User: The target is the putative type 4B encapsulin shell protein PF1875 from Pyrococcus furiosus.

Target sequence: MENNNIMSQVKEIIEAAIKELEDDGFEPDIILAGPIFIRYLPEDVRLKVYEIEELGSDAIIADSKYLGQIKKAAKRISIDPLLQEKEWEKIIEEIPTQE

Starting antibody Fv, with heavy (HC) and light (LC) chains each numbered sequentially: VH: EVQLVESGGGLVQPGGSLRLSCAASGFIFELYDMNWVRQAPGKGLEWVGEIRSELKGGTTHYAESVKGRFTISRDDSKNSLYLQMNSLKTEDTAVYYCARLETYFPFLPNPSKYKSPWGQGTTVTVSS VL: DIVMTQTPLSLSVTPGQPASISCKSSQSLVDLDGDDLLNWVLQKPGQSPQRLIYEASNRDSGVPDRFSGSGSGTDFTLKISRVEAEDVGVYYCMQTLTPPTFGQGTKLEIK

Computed backbone of the complex, before any changes:
């Protein structure tokens, strides 16, 4: 249940990053993702996924044609803000309800 | 750590052939374009050619001095780069390096431990 | 092809003294990001080349602070503030805006 909510929000963050890159004239087709980020990656993401241990909870969405050449062809994103919201929601859910 | 290790150099007669190999480790090889650079005895560095990532179409490009005689290929499943050299000439005598020449720092969160990604080189001698 | 011209081609320096190497390109090395795609590469005696500086002024990890790169567009400089014995070798500038090309190299020796 909680992972499905985060996966939906991660999908939205990914789609926003794709749109930003497309608005700049790029065609993103890959995601370089840390192992924590991958835990919440939606199954229906159509980008080719590469795991990069050093990225942790971050990912980089990129146009592979310019990988390693044009920095603007890639956008770094993170799920840290969503994980902080998840911890807050978990705390709220653990508060007992009195009558 | 990032490592590139060349092999396959040797002595060959003019008109002969050699195949060089480069074994890569410490990075996701299939994401990167790969290059061959050579250095004739007592001379400077000369770019030989490249093979781009399959994500970029896997195309090859060559210096004019080797075009038509040399072929670059890669096997991403073995993290390996190859240089097939045919119709060798005495001026092809050199140390051959494989190298990753792209700047990859924008795509790595902690670049502080990466070295310049050049191999140790393998020597090709073309002599009668 | 972008022609890279280095000066001087040879330097002989007393230990502890500064050294300066100039590199000029036949055309601008600025890419779409606004970065200068100029690299400095050192080849120490008997060793393979290794990059010291990328994007004109950024030191690679493990490169001592005495090395600094500067310049933009077509004119670039590598400086060593205090030359040490381990700095001997041949220094190349290399552009990666197009298929790579190298300067002729500058041989650094200790007097």
């Amino acid at each position: 249940m909680e992972n499905n909510n985060i996966m939906s929000q991660v999908k939205e963050i990914i789609e926003a990053a794709i749109k930003e890159l497309e608005d700049d004239g790029f065609e993103p087709d890959i995601i370089l993702a840390g192992p924590i980020f991958i835990r919440y990656l939606p199954e229906d993401v159509r980008l080719k996924v590469y795991e990069i241990e050093e990225l942790g909870s971050d990912a980089i969405i990129a146009d592979s044609k310019y990988l390693g050449q044009i920095k603007k062809a890639a956008k770094r994103i993170s799920i840290d803000p969503l994980l902080q919201e998840k911890e807050w929601e978990k705390i709220i859910e653990e508060i007992p309800t009195q009558e | 750590e990032v490592q590139l290790v060349e092999s396959g150099g040797g002595l060959v007669q003019p008109g002969g052939s050699l195949r060089l190999s480069c074994a890569a480790s410490g990075f996701i090889f299939e994401l990167y374009d790969m290059n061959w650079v050579r250095q004739a005895p007592g001379k400077g560095l000369e770019w030989v050619g490249e093979i781009r990532s399959e994500l970029k179409g896997g195309t090859t490009h060559y210096a004019e001095s080797v075009k038509g005689r040399f072929t670059i290929s890669r096997d991403d499943s073995k993290n390996s780069l190859y240089l097939q050299m045919n119709s060798l000439k005495t001026e092809d005598t050199a140390v051959y390096y494989c190298a990753r020449l792209e700047t990859y720092f924008p795509f790595l969160p902690n670049p502080s431990k990466y070295k310049s990604p050049w191999g140790q080189g393998t020597t090709v001698t073309v002599s009668s | 092809d972008i022609v890279m011209t280095q000066t001087p081609l040879s330097l002989s320096v007393t230990p502890g003294q500064p050294a300066s190497i100039s590199c000029k390109s036949s055309q601008s090395l600025v890419d779409l990001d606004g970065d200068d795609l100029l690299n400095w590469v050192l080849q120490k005696p008997g060793q393979s080349p290794q990059r010291l500086i990328y994007e004109a002024s950024n030191r690679d990890s493990g490169v001592p602070d005495r090395f600094s790169g500067s310049g933009s567009g077509t004119d670039f400089t590598l400086k060593i503030s205090r030359v040490e014995a381990e700095d001997v070798g041949v220094y190349y500038c290399m552009q990666t805006l197009t298929p790579p090309t190298f300067g002729q190299g500058t041989k650094l020796e200790i007097k």

Advisor: All structures and outcomes here are computed predictions rather than measurements, and real binding may differ.

User: What happens with HC p.Leu55Val and p.Thr103Asp?

Advisor: HC Leu55, in CDR-H2, rests against target Tyr50 and Ser64, while HC Thr103, in CDR-H3, grazes target Gly68. Predicted binding is essentially unchanged, so the starting design stays. Valine keeps the Tyr50 contact and hydrogen-bonds to Ser64 through its backbone, which may offset its smaller size. Aspartate only grazes Gly68.

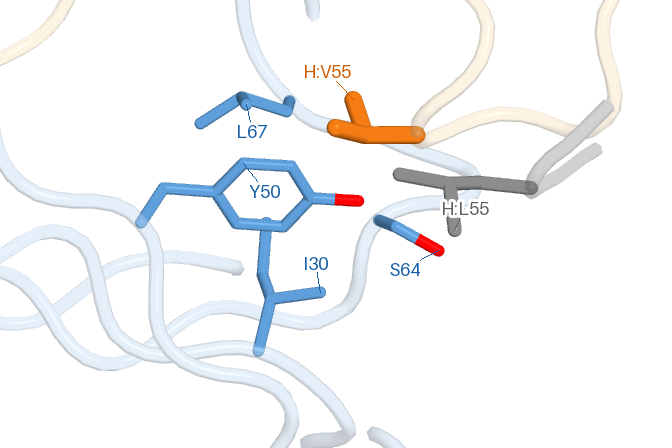
HC p.Leu55Val, with the old side chain gray, the new one orange, and target Ile30, Tyr50, Ser64 and Leu67 blue. Only one of the repeated predictions is pictured each time, with dashes for its possible hydrogen bonds; the discussion ignores those that don't recur across predictions.

User: And HC p.Phe107Tyr with p.Pro109Arg?

Advisor: In CDR-H3, Phe107 lies against target Leu32, Ile60 and Leu67, while Pro109 has no lasting contact. The prediction is about level, and neither mutation is kept. Tyrosine loses Leu32 but gains contacts including a hydrogen bond to the target Gly68 backbone. Arginine pairs with target Asp58 but approaches the positive Arg76, so gains and costs may cancel.

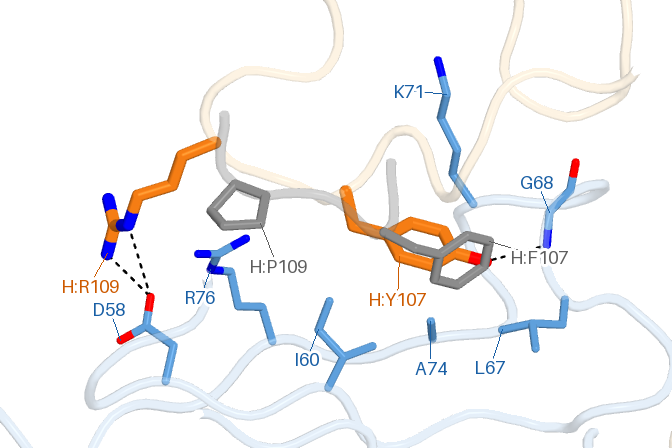
HC p.Phe107Tyr and p.Pro109Arg, with target residues including Asp58, Ile60, Gly68 and Arg76.

User: What about HC p.Glu54Phe, p.Lys56Pro and p.Glu102Asn?

Advisor: HC Glu54 has no stable partner, HC Lys56 touches target Lys65 and hydrogen-bonds to the Leu67 backbone, and HC Glu102 brushes target Leu67 and Gly68. Predicted binding is improved, making this the best design so far. Phenylalanine settles against target Tyr50, while proline and asparagine make only glancing contacts. Aromatic packing plausibly helps, though no single mutation can be credited.

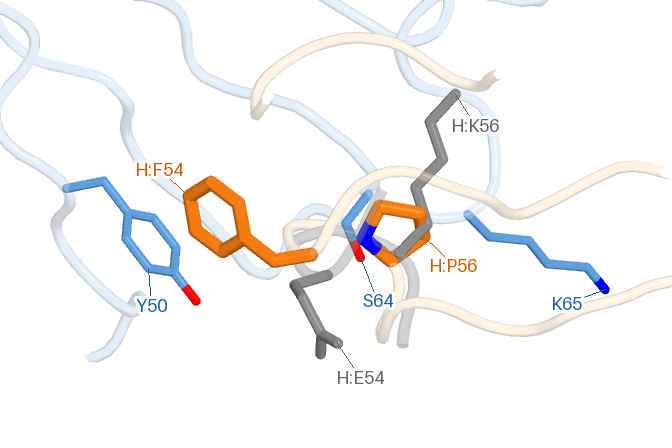
HC p.Lys56Pro and p.Glu54Phe with target Tyr50, Ser64 and Lys65, the old binder overlaid on the new pose.

User: How do HC p.Ile28Lys and p.Leu55Val fare?

Advisor: In the current pose, HC Ile28, in CDR-H1, touches target Glu54, and HC Leu55 nestles among target Ile30, Leu32, Tyr50 and Leu67. This variant comes out slightly behind in the prediction and is dropped. Lysine adds a salt bridge to target Glu54, but the shorter valine misses Ile30, which may cost more.

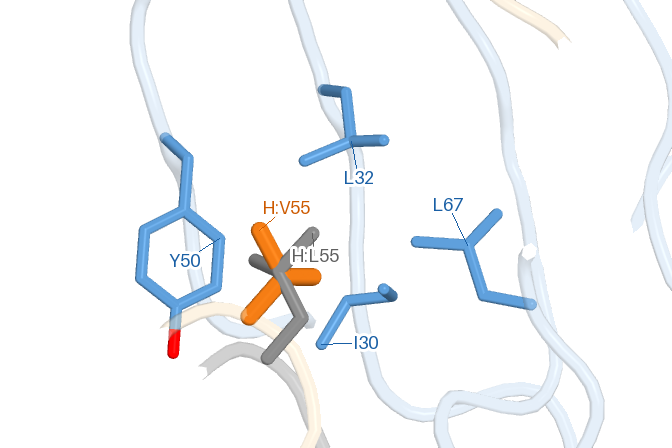
HC p.Leu55Val with target Ile30, Leu32, Tyr50 and Leu67.

User: What of HC p.Arg52Tyr and p.Tyr104Trp with LC p.Asp33Lys?

Advisor: HC Arg52 hydrogen-bonds to the target backbone at Lys65 and Leu67, and HC Tyr104 lies against target Gly68 and Lys71. LC Asp33 touches target Ile70 and bonds to the backbone of Lys71 and Lys72. Predicted binding is greatly reduced, and the variant is discarded. No reliable pose emerges, but lost hydrogen bonds and a positive charge near target Lys71 are possible causes.

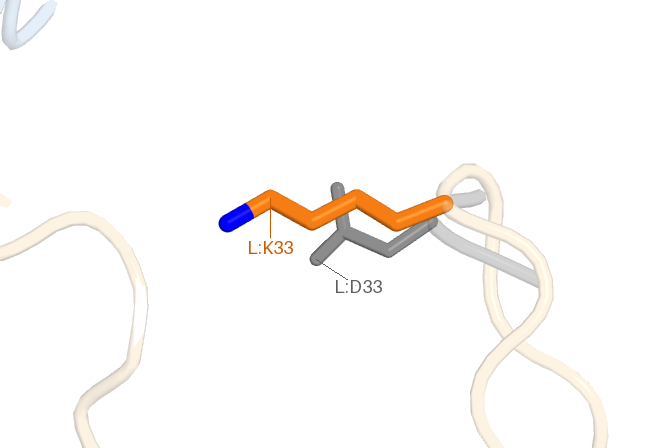
LC p.Asp33Lys, with the old binder overlaid on the new pose.

User: Suppose HC p.Ile28Lys comes with LC p.Thr96Ser?

Advisor: HC Ile28 touches target Glu54, while LC Thr96, in CDR-L3, has no lasting contact. The pair comes out slightly ahead in the prediction and is carried forward. Lysine again forms its salt bridge and serine stays uninvolved, though HC Phe107 loses target Ile60. The charge pairing probably helps, which points to valine as the earlier liability.

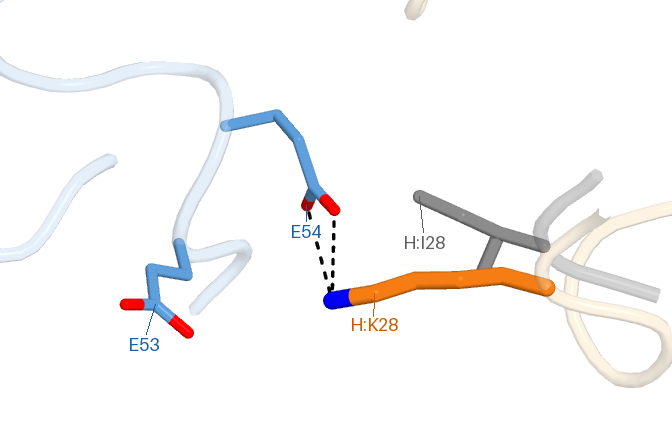
HC p.Ile28Lys with target Glu53 and Glu54.

User: What do HC p.Glu30Arg and p.Thr103Ser do?

Advisor: Neither original residue holds a steady contact in the best design so far. The pair is predicted to destabilize the complex and is not kept. Arginine skims target Ile52, and serine finds no partner. HC Leu31 loses its packing against Ile52, but other contacts appear, so the cause is unclear.

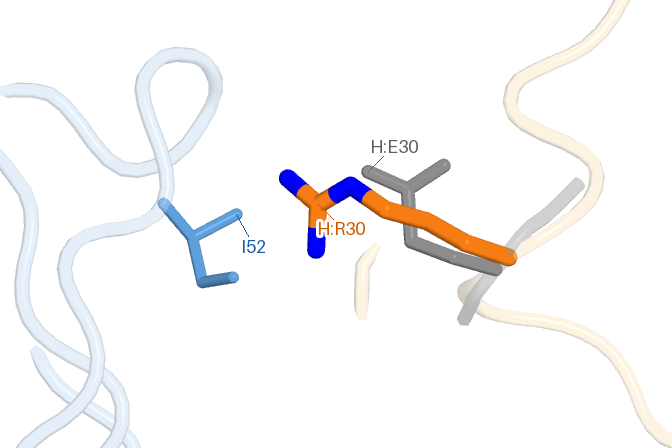
HC p.Glu30Arg with target Ile52.

User: And HC p.Gly57Asp and p.Thr103Ser with LC p.Asn58Lys?

Advisor: None of these positions engages the target consistently. The variant falls far behind in the prediction and is set aside. LC Lys58 sits near target Lys71, suggesting repulsion. HC Asp57 and Ser103 find no partners, but HC Arg52 and Leu55 both lose target Leu67, perhaps because replacing glycine distorts CDR-H2.

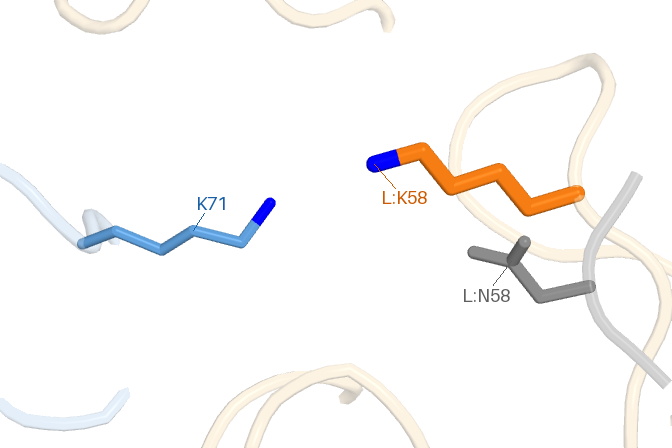
LC p.Asn58Lys with target Lys71.

User: How about HC p.Arg52Glu with p.Leu108Ala?

Advisor: HC Arg52 bonds to the backbone of target Lys65 and Leu67, and HC Leu108 brushes target Arg76. Predicted binding is sharply reduced, so both mutations are dropped. Glutamate hydrogen-bonds to target Gln69 instead, while alanine still brushes Arg76. Glutamate cannot donate hydrogen bonds to backbone carbonyls as arginine does, which likely matters.

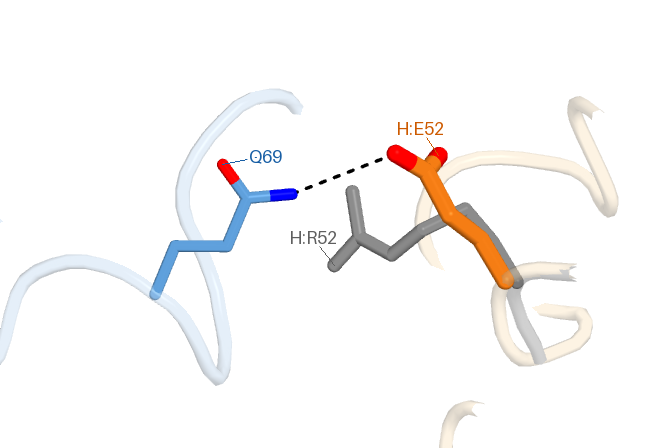
HC p.Arg52Glu with target Gln69, the old binder overlaid on the new pose.

User: What about HC p.Arg52Asn with LC p.Asp35Met?

Advisor: HC Arg52 holds the target loop's backbone, and LC Asp35 forms a salt bridge with target Lys71. This pair is predicted to destabilize the complex severely and is discarded. There is no dependable pose, but asparagine may be too short, and methionine cannot form a salt bridge.

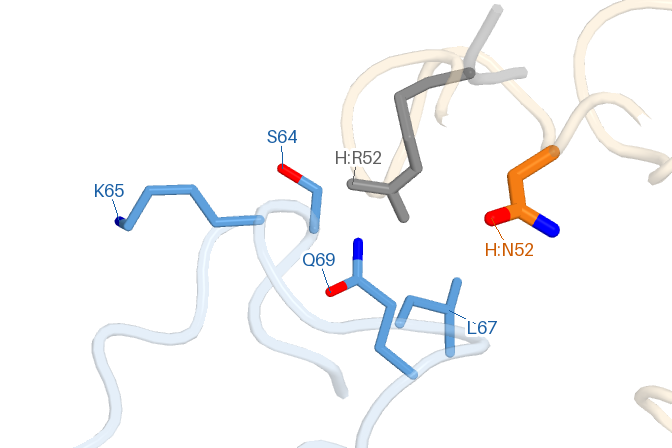
HC p.Arg52Asn with target Ser64, Lys65, Leu67 and Gln69.

User: And HC p.Arg52Thr with LC p.Asp31Tyr?

Advisor: HC Arg52 makes those same backbone bonds, while LC Asp31 rests against target Ile70. The prediction puts this variant far behind, and it is not kept. Its pose is too uncertain to interpret. Every replacement of HC Arg52 so far accompanies a large loss, suggesting that arginine matters, although it never changes alone.

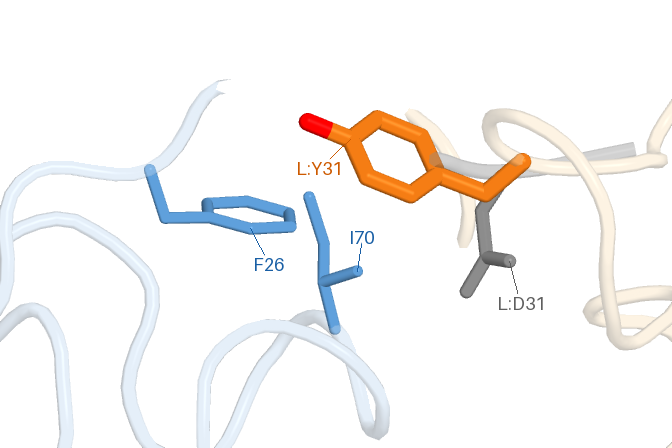
LC p.Asp31Tyr with target Phe26 and Ile70, the old binder overlaid on the new pose.

User: What if HC p.Glu30Arg comes with HC p.Phe105Asp?

Advisor: Neither old residue has a steady target partner. Predicted binding is improved, and this becomes the best design so far. Arginine again skims target Ile52, and aspartate makes no lasting contact. However, HC Thr103 now bonds to the backbone of target Gly68 and Gln69, while HC Asn102 releases Gly68 and HC Tyr104 reaches Gln69. Since the same arginine appears in an earlier losing variant, aspartate may be helping indirectly by reshaping CDR-H3.

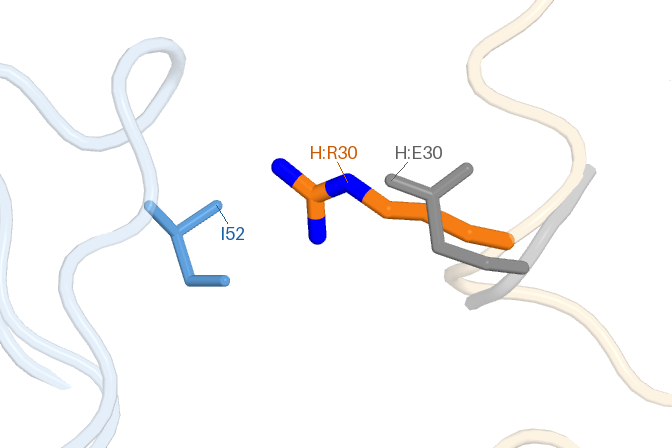
HC p.Glu30Arg with target Ile52.

User: How do HC p.Phe54Tyr and p.Asn102Asp fare with LC p.Asn58Lys?

Advisor: HC Phe54 lies against target Tyr50, HC Asn102 grazes target Gly68, and LC Asn58 has no stable contact. Predicted binding is greatly reduced, so none is kept. Without a trustworthy pose the cause is uncertain, though LC Lys58 again accompanies a large loss.

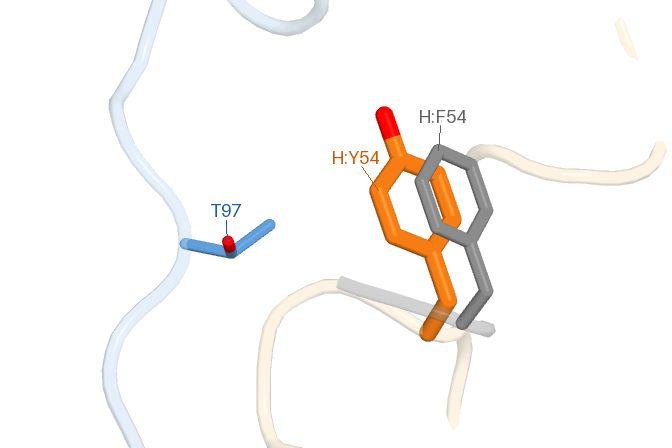
HC p.Phe54Tyr with target Thr97, the old binder overlaid on the new pose.

User: And HC p.Leu55Val with LC p.Pro99Tyr?

Advisor: HC Leu55 contacts target Ile30, Leu32, Tyr50 and Leu67, while LC Pro99 has no regular partner. The variant comes out behind in the prediction and is dropped. Tyrosine gains no steady contact, valine loses Ile30 and Leu67, and HC Arg52 trades its backbone bonds for one to target Ser64. Leucine's reach seems to matter once it occupies this hydrophobic patch, unlike in the starting pose.

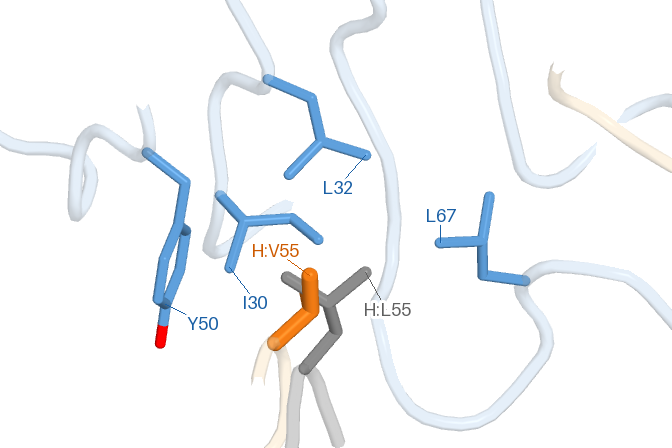
HC p.Leu55Val with target Ile30, Leu32, Tyr50 and Leu67.

User: Which design is best overall?

Advisor: It carries HC p.Ile28Lys, p.Glu30Arg, p.Glu54Phe, p.Lys56Pro, p.Glu102Asn and p.Phe105Asp, plus LC p.Thr96Ser. It comes out far ahead of the start in the prediction, with moderate confidence in its interface.

Final sequence: VH: EVQLVESGGGLVQPGGSLRLSCAASGFKFRLYDMNWVRQAPGKGLEWVGEIRSFLPGGTTHYAESVKGRFTISRDDSKNSLYLQMNSLKTEDTAVYYCARLNTYDPFLPNPSKYKSPWGQGTTVTVSS VL: DIVMTQTPLSLSVTPGQPASISCKSSQSLVDLDGDDLLNWVLQKPGQSPQRLIYEASNRDSGVPDRFSGSGSGTDFTLKISRVEAEDVGVYYCMQSLTPPTFGQGTKLEIK

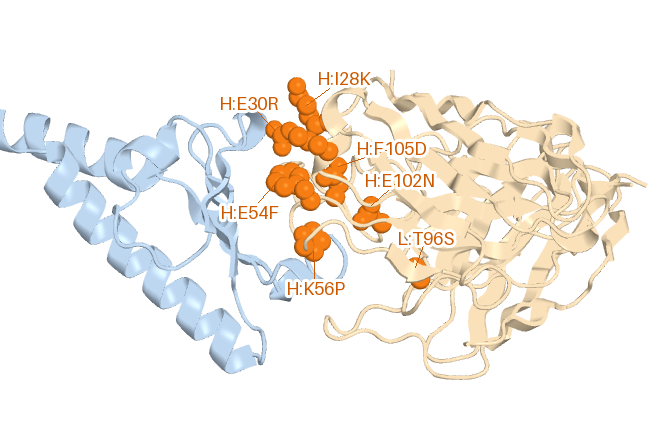
The final complex, with the target pale blue, the binder pale orange and changed side chains as orange spheres.

User: What does this target want from a binder?

Advisor: The predictions favor hydrophobic cover for the target's strands: phenylalanine at HC 54 against Tyr50, leucine at HC 55 reaching Ile30, and an aromatic ring at HC 107 near Ile60.

Along the target stretch from Lys65 to Lys72, they favor backbone hydrogen bonds from HC Arg52, Thr103 and Tyr104 and LC Asp33, with LC Asp31 and Leu32 against target Ile70. They also favor complementary charges: LC Asp35 and Glu55 for target Lys71, and HC Lys28 for target Glu54.

Although mutations always come in groups here, the predictions argue against replacing HC Arg52, shortening HC Leu55 or placing positive charge near target Lys71.